Side-chain replacements in a nanobody against a bleomycin resistance protein

The target, a bleomycin resistance protein from Pseudomonadota: MPNFIQITPFIHVPDLAAALEFFGDLLGFTVPYRQPGYAYIEREGCGIRLMQSDGDQGAPPGNRRFAYYIDVRDVDALYRDLKPRLDRLPQDDVFGPVDQPYGQRELLILAPDGNLLAFGQMIRSETDQASK

The starting nanobody (VHH): QVKLQQSGGGLVQPGGSLRLSCAASESIPMLVYAGWYRQAPGNQRELVATIIGSRRINYADSVKGRFTISRDNAKNTVYLQMNNLEPGDTAVYYCNLYIYNRGPGIEEYWGQGTQVTVSS

Modelled complex:
């Protein structure tokens, strides 16, 4: 039995209550644990640790230079499930699903706080690629 | 590689208006952050305006109410509309973009700079 369980990234957010609405209501995460300034959220065995940041004046967006990459089995099914709620976001803050040249089909969702979520599905090159 | 091309500067009289543009050389899947900075001779580069995502906008006190940052994703372009210009606005203006366009990383880009001169 492997000893590692998972990696759970920290996401810094300026407003924890707003972040919990976004991840919970819009993206379907549950909140197994919450205290002032911190929450652990989870969906389908994947966890995220939300930490309310101090001082956001002049601060760069979220975890600048990083997207939070979430590997999924079926990004199109995810998009179909989320789409009615995603349509409430500004159109420019949602991109895809689209095939990327590096072999991933991706859905990009920019959180209101500036944290970028990338949901990626590996494109299987060997099975259904027609000759073109 | 994405390259940024700035345009829209020039010479203007006090009270006039200019619109600066910062266009990316290719389609941008996600523009995470845009900022406009300026630098007058002998001074440090200073922040003028920022937009995070589509709606978190912040302005330096010296330009609030006169300048407007905006973006047009269909044109891969970020704008700074500058109204009621003053001689103190004279500087080279730079755009700064954070873009997700290749792999899981977010890349930082700077424009080449655009001179704005407000004189007599």
């Amino acid at each position: 039995m492997p000893n590692f369980i998972q990696i759970t990234p920290f996401i810094h957010v300026p407003d924890l209550a707003a972040a919990l609405e976004f991840f919970g209501d819009l993206l379907g995460f549950t909140v197994p644990y919450r205290q002032p300034g911190y929450a652990y959220i989870e969906r389908e065995g994947c966890g995220i640790r939300l930490m309310q940041s101090d001082g956001d004046q002049g601060a760069p967006p979220g975890n600048r230079r990083f997207a939070y990459y979430i590997d999924v089995r079926d990004v199109d099914a995810l998009y179909r499930d989320l789409k009615p709620r995603l349509d409430r976001l500004p159109q420019d803050d949602v991109f895809g699903p689209v095939d990327q040249p590096y072999g991933q089909r991706e859905l990009l969702i920019l959180a209101p706080d500036g944290n970028l979520l990338a949901f990626g599905q590996m494109i299987r090159s060997e099975t259904d690629q027609a000759s073109k | 590689q994405v390259k940024l091309q700035q345009s829209g500067g020039g010479l203007v009289q006090p009270g006039g208006s200019l619109r600066l543009s910062c266009a990316a050389s290719e389609s941008i899947p996600m523009l995470v952050y845009a900022g406009w900075y300026r630098q007058a001779p002998g001074n440090q580069r200073e922040l003028v305006a920022t937009i995070i995502g589509s709606r978190r906008i912040n302005y330096a006190d010296s330009v609030k109410g006169r300048f407007t940052i905006s973006r047009d994703n269909a044109k891969n372009t970020v704008y700074l509309q500058m109204n009621n210009l003053e001689p103190g606005d004279t500087a080279v203006y730079y755009c700064n973009l954070y873009i997700y366009n290749r792999g899981p990383g977010i890349e930082e880009y700077w424009g080449q700079g655009t001179q704005v001169t407000v004189s007599s």

Numbering runs sequentially along each chain, without an antibody scheme. The site centers on target strands bearing Leu108, Leu110 and Leu116. Around these leucines lie the target's Arg64 and Arg65 on a loop, its Asp92 and Asp93 on a helix, and its Phe95, Tyr102 and Glu106. All structures here come from models, and the binding effects are predicted from those interfaces, not measured. Replacements are always in the binder, and each design is compared with the parent, the best design so far.

The first design is Met30Phe + Tyr98Glu + Arg102Lys. Met30 in CDR1 lies against the target's Asp93, Val94, Leu108 and Leu116. In CDR3, Tyr98 rests on target Arg64 and Arg65, and Arg102 grazes target Tyr102. The predicted effect on binding is unfavorable. No reliable pose emerges, and the loss cannot be assigned to any one replacement.

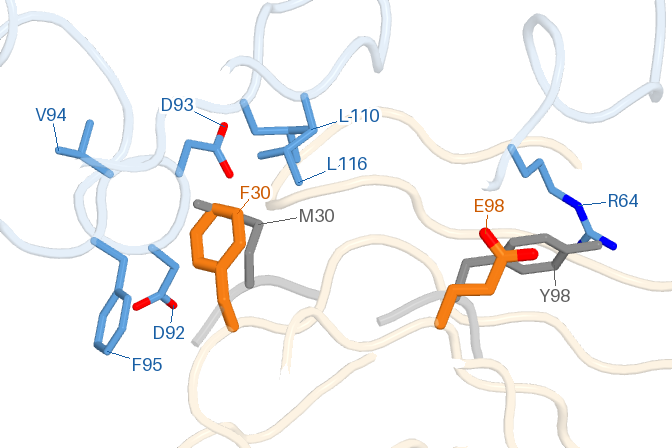
Met30Phe and Tyr98Glu near target Arg64, Asp93, Phe95 and Leu116, with old side chains gray, new ones orange and target residues blue. Only one of the repeated predictions is pictured each time, with dashes for its possible hydrogen bonds; the text goes by what most predictions agree on, which may be fewer bonds.

Tyr98Ser alone removes the ring lying against the two target arginines. The modelled effect is unfavorable, and the binder's placement is uncertain. Serine probably offers too little reach, and no charge, to engage them.

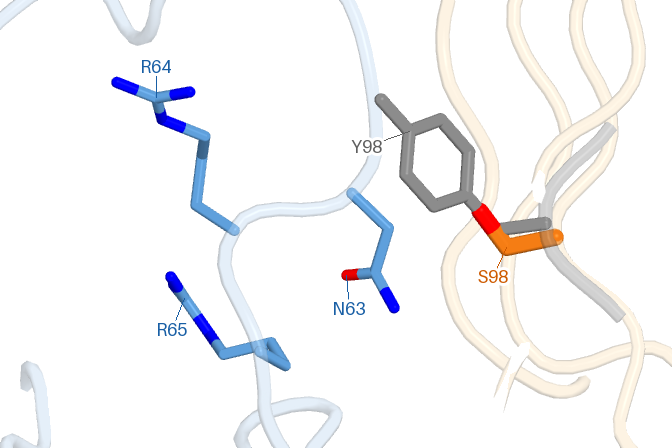
Tyr98Ser beside target Asn63, Arg64 and Arg65.

Leu31Asp changes a CDR1 residue with no consistent target contact. Compared with the parent, it shows a large loss of predicted affinity and no dependable pose. Contacts do not explain this, though the leucine may support the loop's shape.

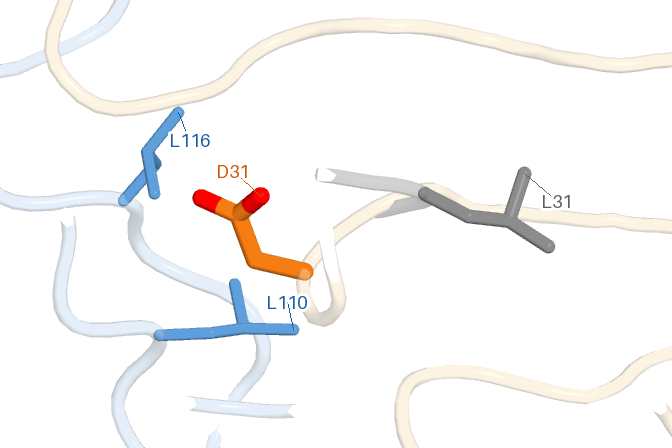
Leu31Asp laid onto the parent's pose, with target Leu110 and Leu116.

In Pro29Ile + Ile106Val, the CDR1 proline sits on target Phe95, and the CDR3 isoleucine on target Arg65, Phe66 and Leu116. The variant is predicted to bind about equally well. Ile29 keeps the Phe95 contact, while the shorter Val106 meets only target Arg64 and Arg65. Both changes stay hydrophobic, which may be why they are tolerated, but the parent stays.

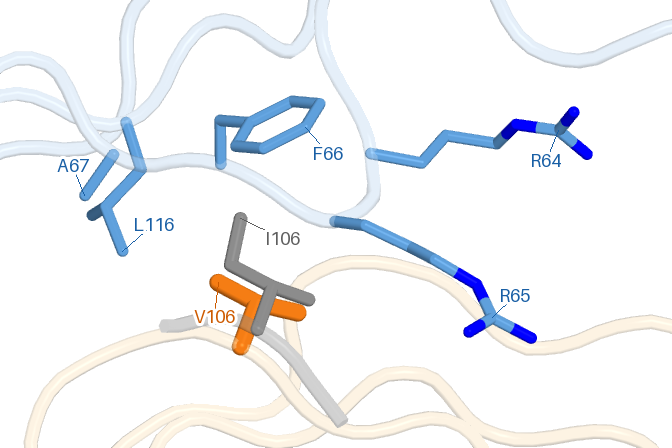
Ile106Val with target Arg64, Arg65, Phe66 and Leu116.

Arg56Glu + Tyr98Asn + Tyr100Arg spans CDR2 and CDR3. Arg56 brushes target Pro14, Pro112 and Asp113, and Tyr98 covers the arginine pair. Tyr100 lies on target Ala67, Glu106, Leu108 and Leu116, hydrogen bonding to Tyr102 and Glu106. The computed result is comparable to the parent, which is kept. Asn98 hardly reaches target Arg65, but Glu56 forms a salt bridge with target Arg64. Arg100 forms another with target Glu106 and retains the Tyr102 bond and leucine contacts. The new charge pairs may offset the lost rings.

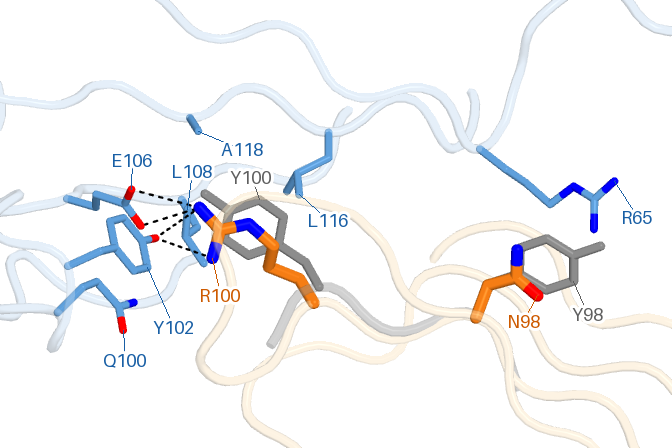
Tyr100Arg and Tyr98Asn with target Arg65, Tyr102, Glu106, Leu108 and Leu116.

Gly53Met adds a side chain where CDR2 just skims target Asp93 and Leu110. The prediction is strongly unfavorable, with no trustworthy pose. There may be no room for methionine, or the turn may need glycine's flexibility.

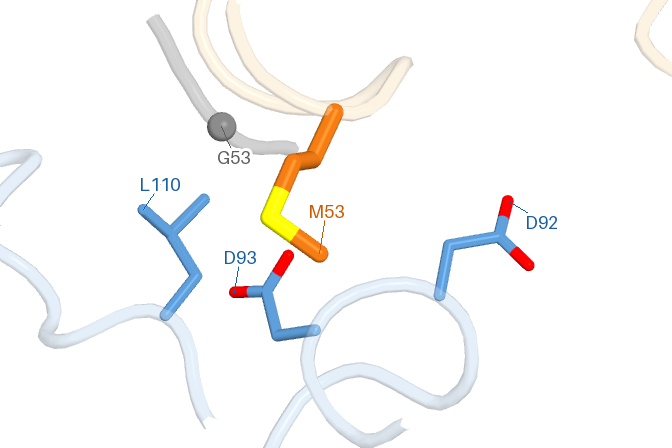
Gly53Met near target Asp92, Asp93 and Leu110.

Val32Arg + Arg55Tyr + Tyr100Phe alters all three CDRs. Val32 lightly touches target Leu110, Gly114 and Leu116, Arg55 rests on target Pro90, and Tyr100 bonds to target Tyr102 and Glu106. The modelled effect is highly unfavorable, and the pose is unresolved. A charge beside the leucines and the loss of tyrosine's hydroxyl are both plausible causes, but neither is isolated.

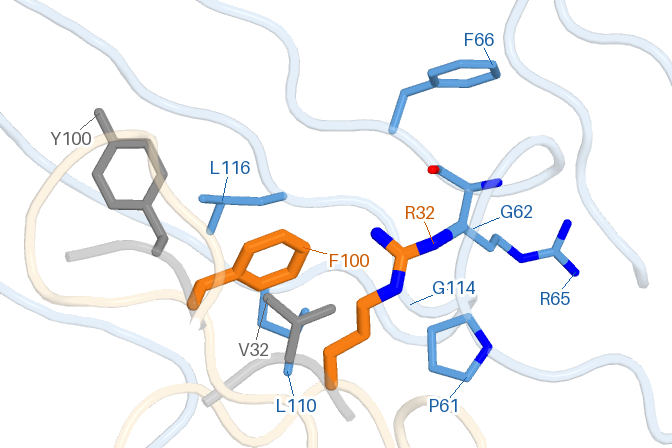
Tyr100Phe and Val32Arg with target Arg65, Phe66, Leu110, Gly114 and Leu116.

Val32Tyr alone puts a ring where valine grazes those same leucines and Gly114. Predicted affinity falls sharply, again without a settled pose. Since tyrosine and arginine are both much larger than valine, limited space is a reasonable inference.

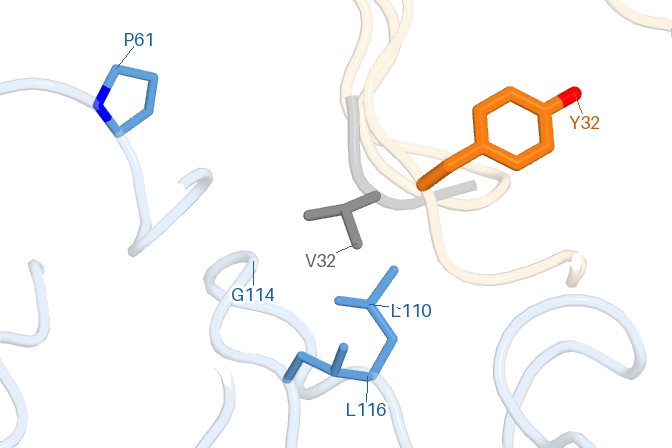
Val32Tyr facing target Pro61, Leu110, Gly114 and Leu116.

Pro29Ile + Arg102Lys changes the residues resting on target Phe95 and skimming target Tyr102. This variant is expected to bind about as well as the parent and does not replace it. Ile29 holds Phe95, Lys102 makes only glancing contacts, and the binder's Ile106 loses target Phe66. Exchanging one positive side chain for another at the rim seems to matter little.

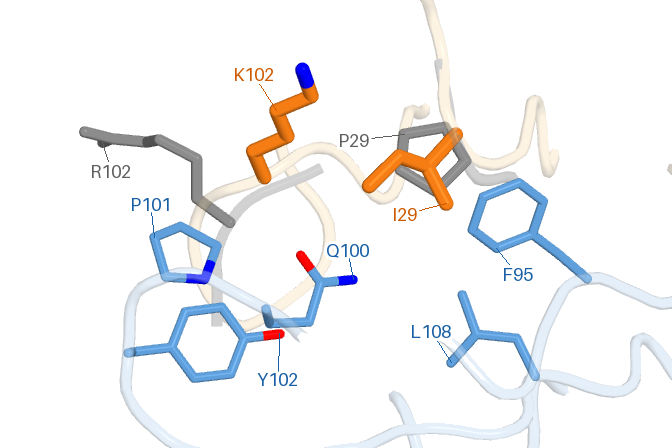
Pro29Ile and Arg102Lys with target Phe95, Gln100, Pro101 and Tyr102.

In Ser54Gly + Gly105Arg, the CDR2 serine touches target Pro90 and hydrogen bonds to target Asp93 through both side chain and backbone. The CDR3 glycine only brushes target Arg65. The design is predicted to be a weaker binder, and its pose is doubtful. Losing the hydroxyl that suits Asp93's carboxylate is a possible cause.

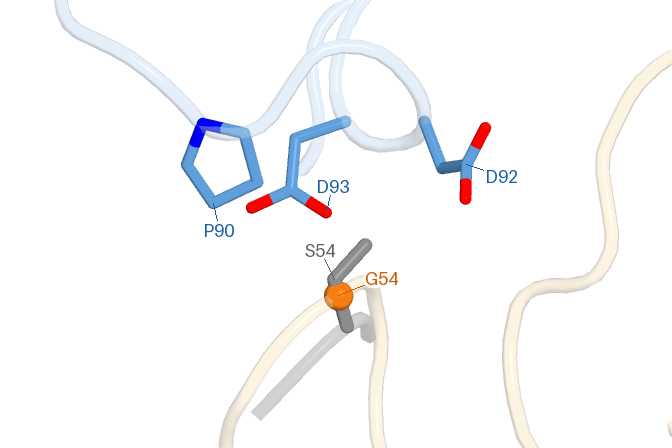
Ser54Gly beside target Pro90, Asp92 and Asp93.

Leu31Phe + Ser54Gly + Glu108Tyr removes that serine too, along with a leucine lacking stable target contact and a CDR3 glutamate grazing target Arg65. The computed effect is very unfavorable, with no convincing pose. Both Ser54Gly designs lose ground, which suggests the serine matters, although it is never changed alone.

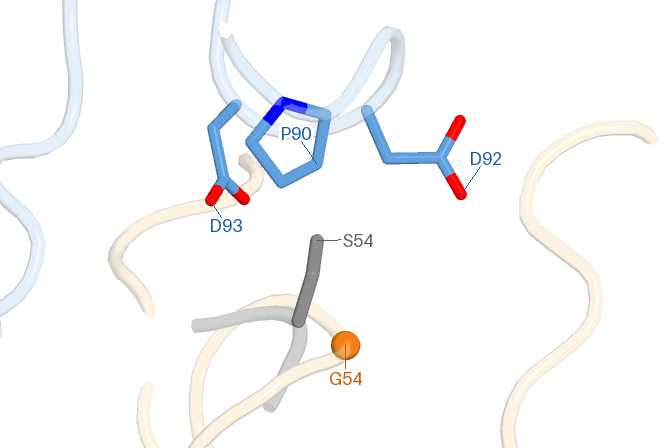
Ser54Gly laid onto the parent's pose, with target Pro90, Asp92 and Asp93.

Pro29Ile + Tyr98Glu replaces the proline on target Phe95 and the tyrosine on the target's arginine pair. The modelled effect is favorable, and this becomes the parent. Ile29 still meets Phe95, while Glu98 lies against target Arg64 and forms a salt bridge with it. Pro29Ile appeared in two neutral designs, so the charge pair is the likelier contributor. Glu98 was also in the unfavorable first design, however, so context matters.

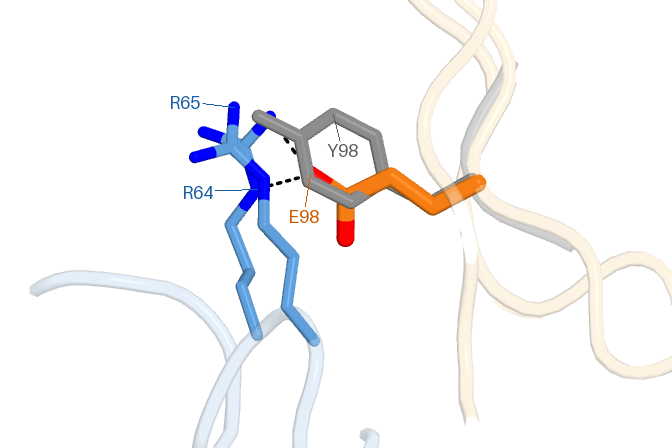
Tyr98Glu with target Arg64 and Arg65.

Met30Phe + Ile52Leu + Gly105Arg starts from this parent, where Met30 contacts target Asp93, Val94 and Leu108, Ile52 in CDR2 skims target Gly114, and Gly105 has no lasting contact. Predicted affinity rises, and all three are carried forward. Phe30 spreads across target Asp93, Phe95, Leu108, Leu110 and Leu116. Leu52 settles on target Pro61 and Gly114, while Arg105 just grazes target Arg65 and Phe66. The binder's Arg56 also gains target Pro61, and its Glu108 loses a salt bridge to target Arg65. Fuller coverage of hydrophobic surface probably helps, though the credit cannot be divided.

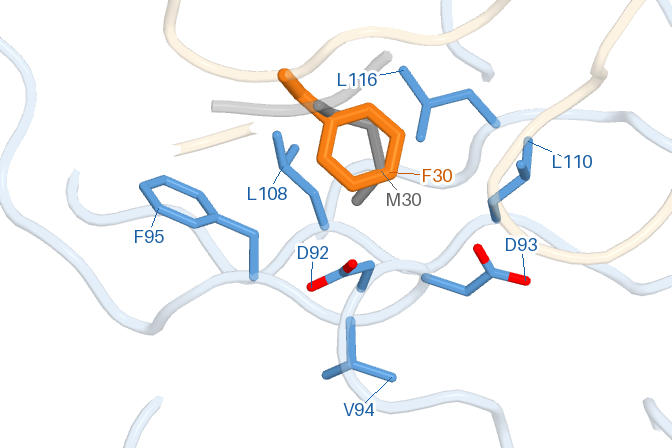
Met30Phe among target Asp93, Phe95, Leu108, Leu110 and Leu116.

Arg55Ser shortens the CDR2 residue resting on target Pro90. The variant is predicted to bind better and becomes the parent. Ser55 scarcely reaches Pro90, and the binder's Arg56 leaves target Pro61, so the contacts do not account for the gain.

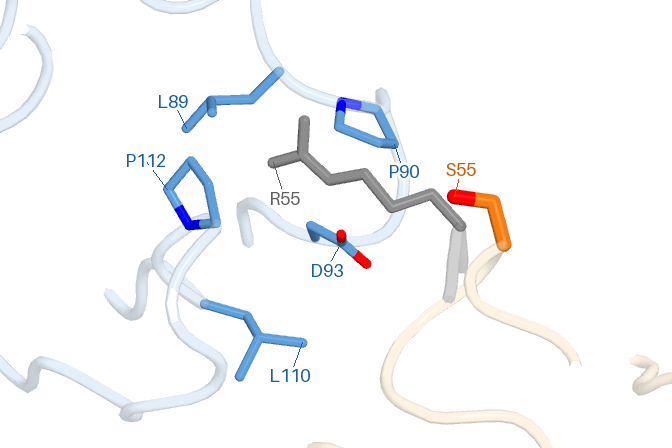
Arg55Ser near target Leu89, Pro90, Asp93 and Pro112.

Ile106Pro replaces a residue that now contacts target Arg64, Arg65, Phe66 and Leu116 and makes a main-chain hydrogen bond with Arg65. The model makes it a much weaker binder. Pro106 has no sustained contact, Glu98 stops lying against target Arg64, and Leu52 slips off target Pro61. Unlike isoleucine or valine, proline lacks a backbone NH, which probably disrupts pairing with the target loop.

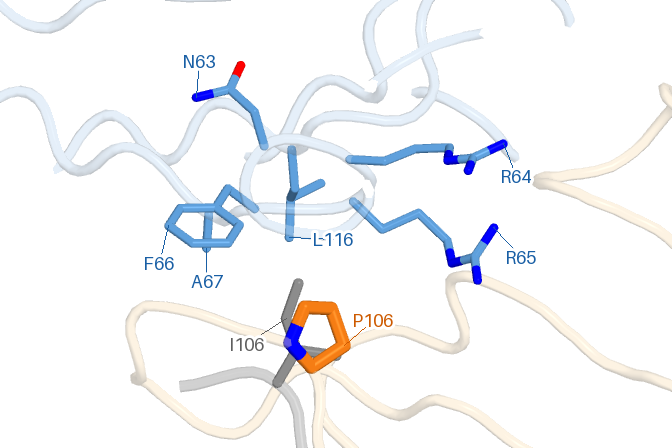
Ile106Pro along target Arg64, Arg65, Phe66 and Leu116.

Pro104Ala changes a CDR3 residue whose backbone hydrogen bonds to that of target Ala67. The predicted call is favorable, and it is kept. Ala104 retains the bond and adds contacts with target Ala67 and Tyr69, while the binder's Tyr100 reaches target Ala118. Removing the rigid ring may let CDR3 sit closer.

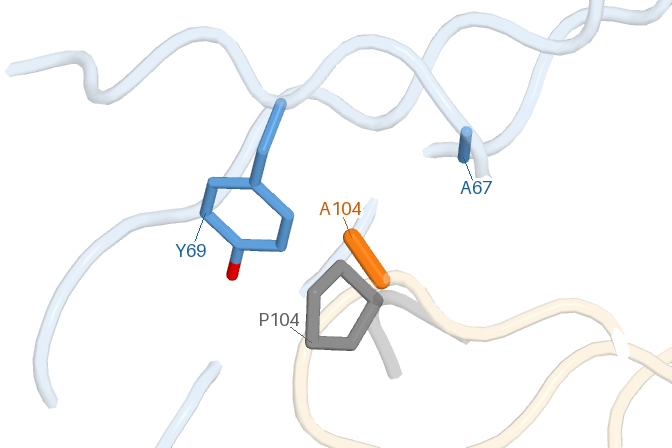
Pro104Ala with target Ala67 and Tyr69.

The best design overall carries Pro29Ile + Met30Phe + Ile52Leu + Arg55Ser + Tyr98Glu + Pro104Ala + Gly105Arg. It is predicted to bind far better than the start, with a confidently modelled interface.

Its sequence: QVKLQQSGGGLVQPGGSLRLSCAASESIIFLVYAGWYRQAPGNQRELVATILGSSRINYADSVKGRFTISRDNAKNTVYLQMNNLEPGDTAVYYCNLEIYNRGARIEEYWGQGTQVTVSS

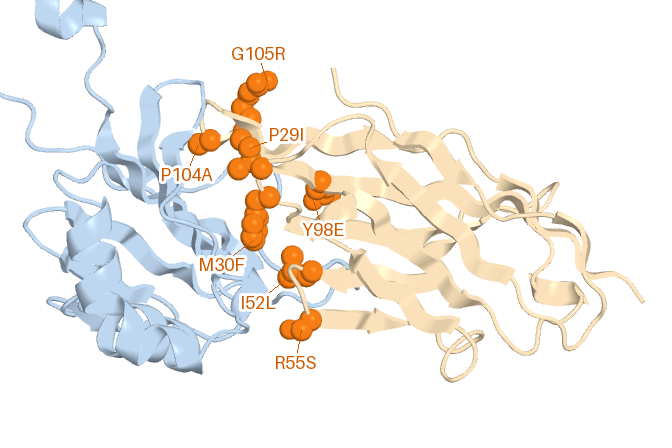
The whole final complex, with the target pale blue, the binder pale orange and side chains that differ from the start as orange spheres.

For this target, the predictions favor hydrophobic coverage in the middle of the site and matched polar groups around it. Binder Ile29 and Phe30 cover the target's Phe95 and leucines, while Leu52 meets its Pro61, Leu110 and Gly114. Position 100 appears to need a long or aromatic side chain that can also bond to target Glu106. Around the edge, binder Glu98 pairs with target Arg64, and binder Ser54 and Arg56 engage target Asp93 by hydrogen bonds and a salt bridge.

The models also favor serine at binder position 55, alanine at 104 and a branched hydrophobic residue at 106, with the CDR3 backbone bonded to target Arg65 and Ala67. They argue against bulk at binder positions 32 and 53, aspartate at 31, serine at 98, proline at 106 and, less certainly, glycine at 54.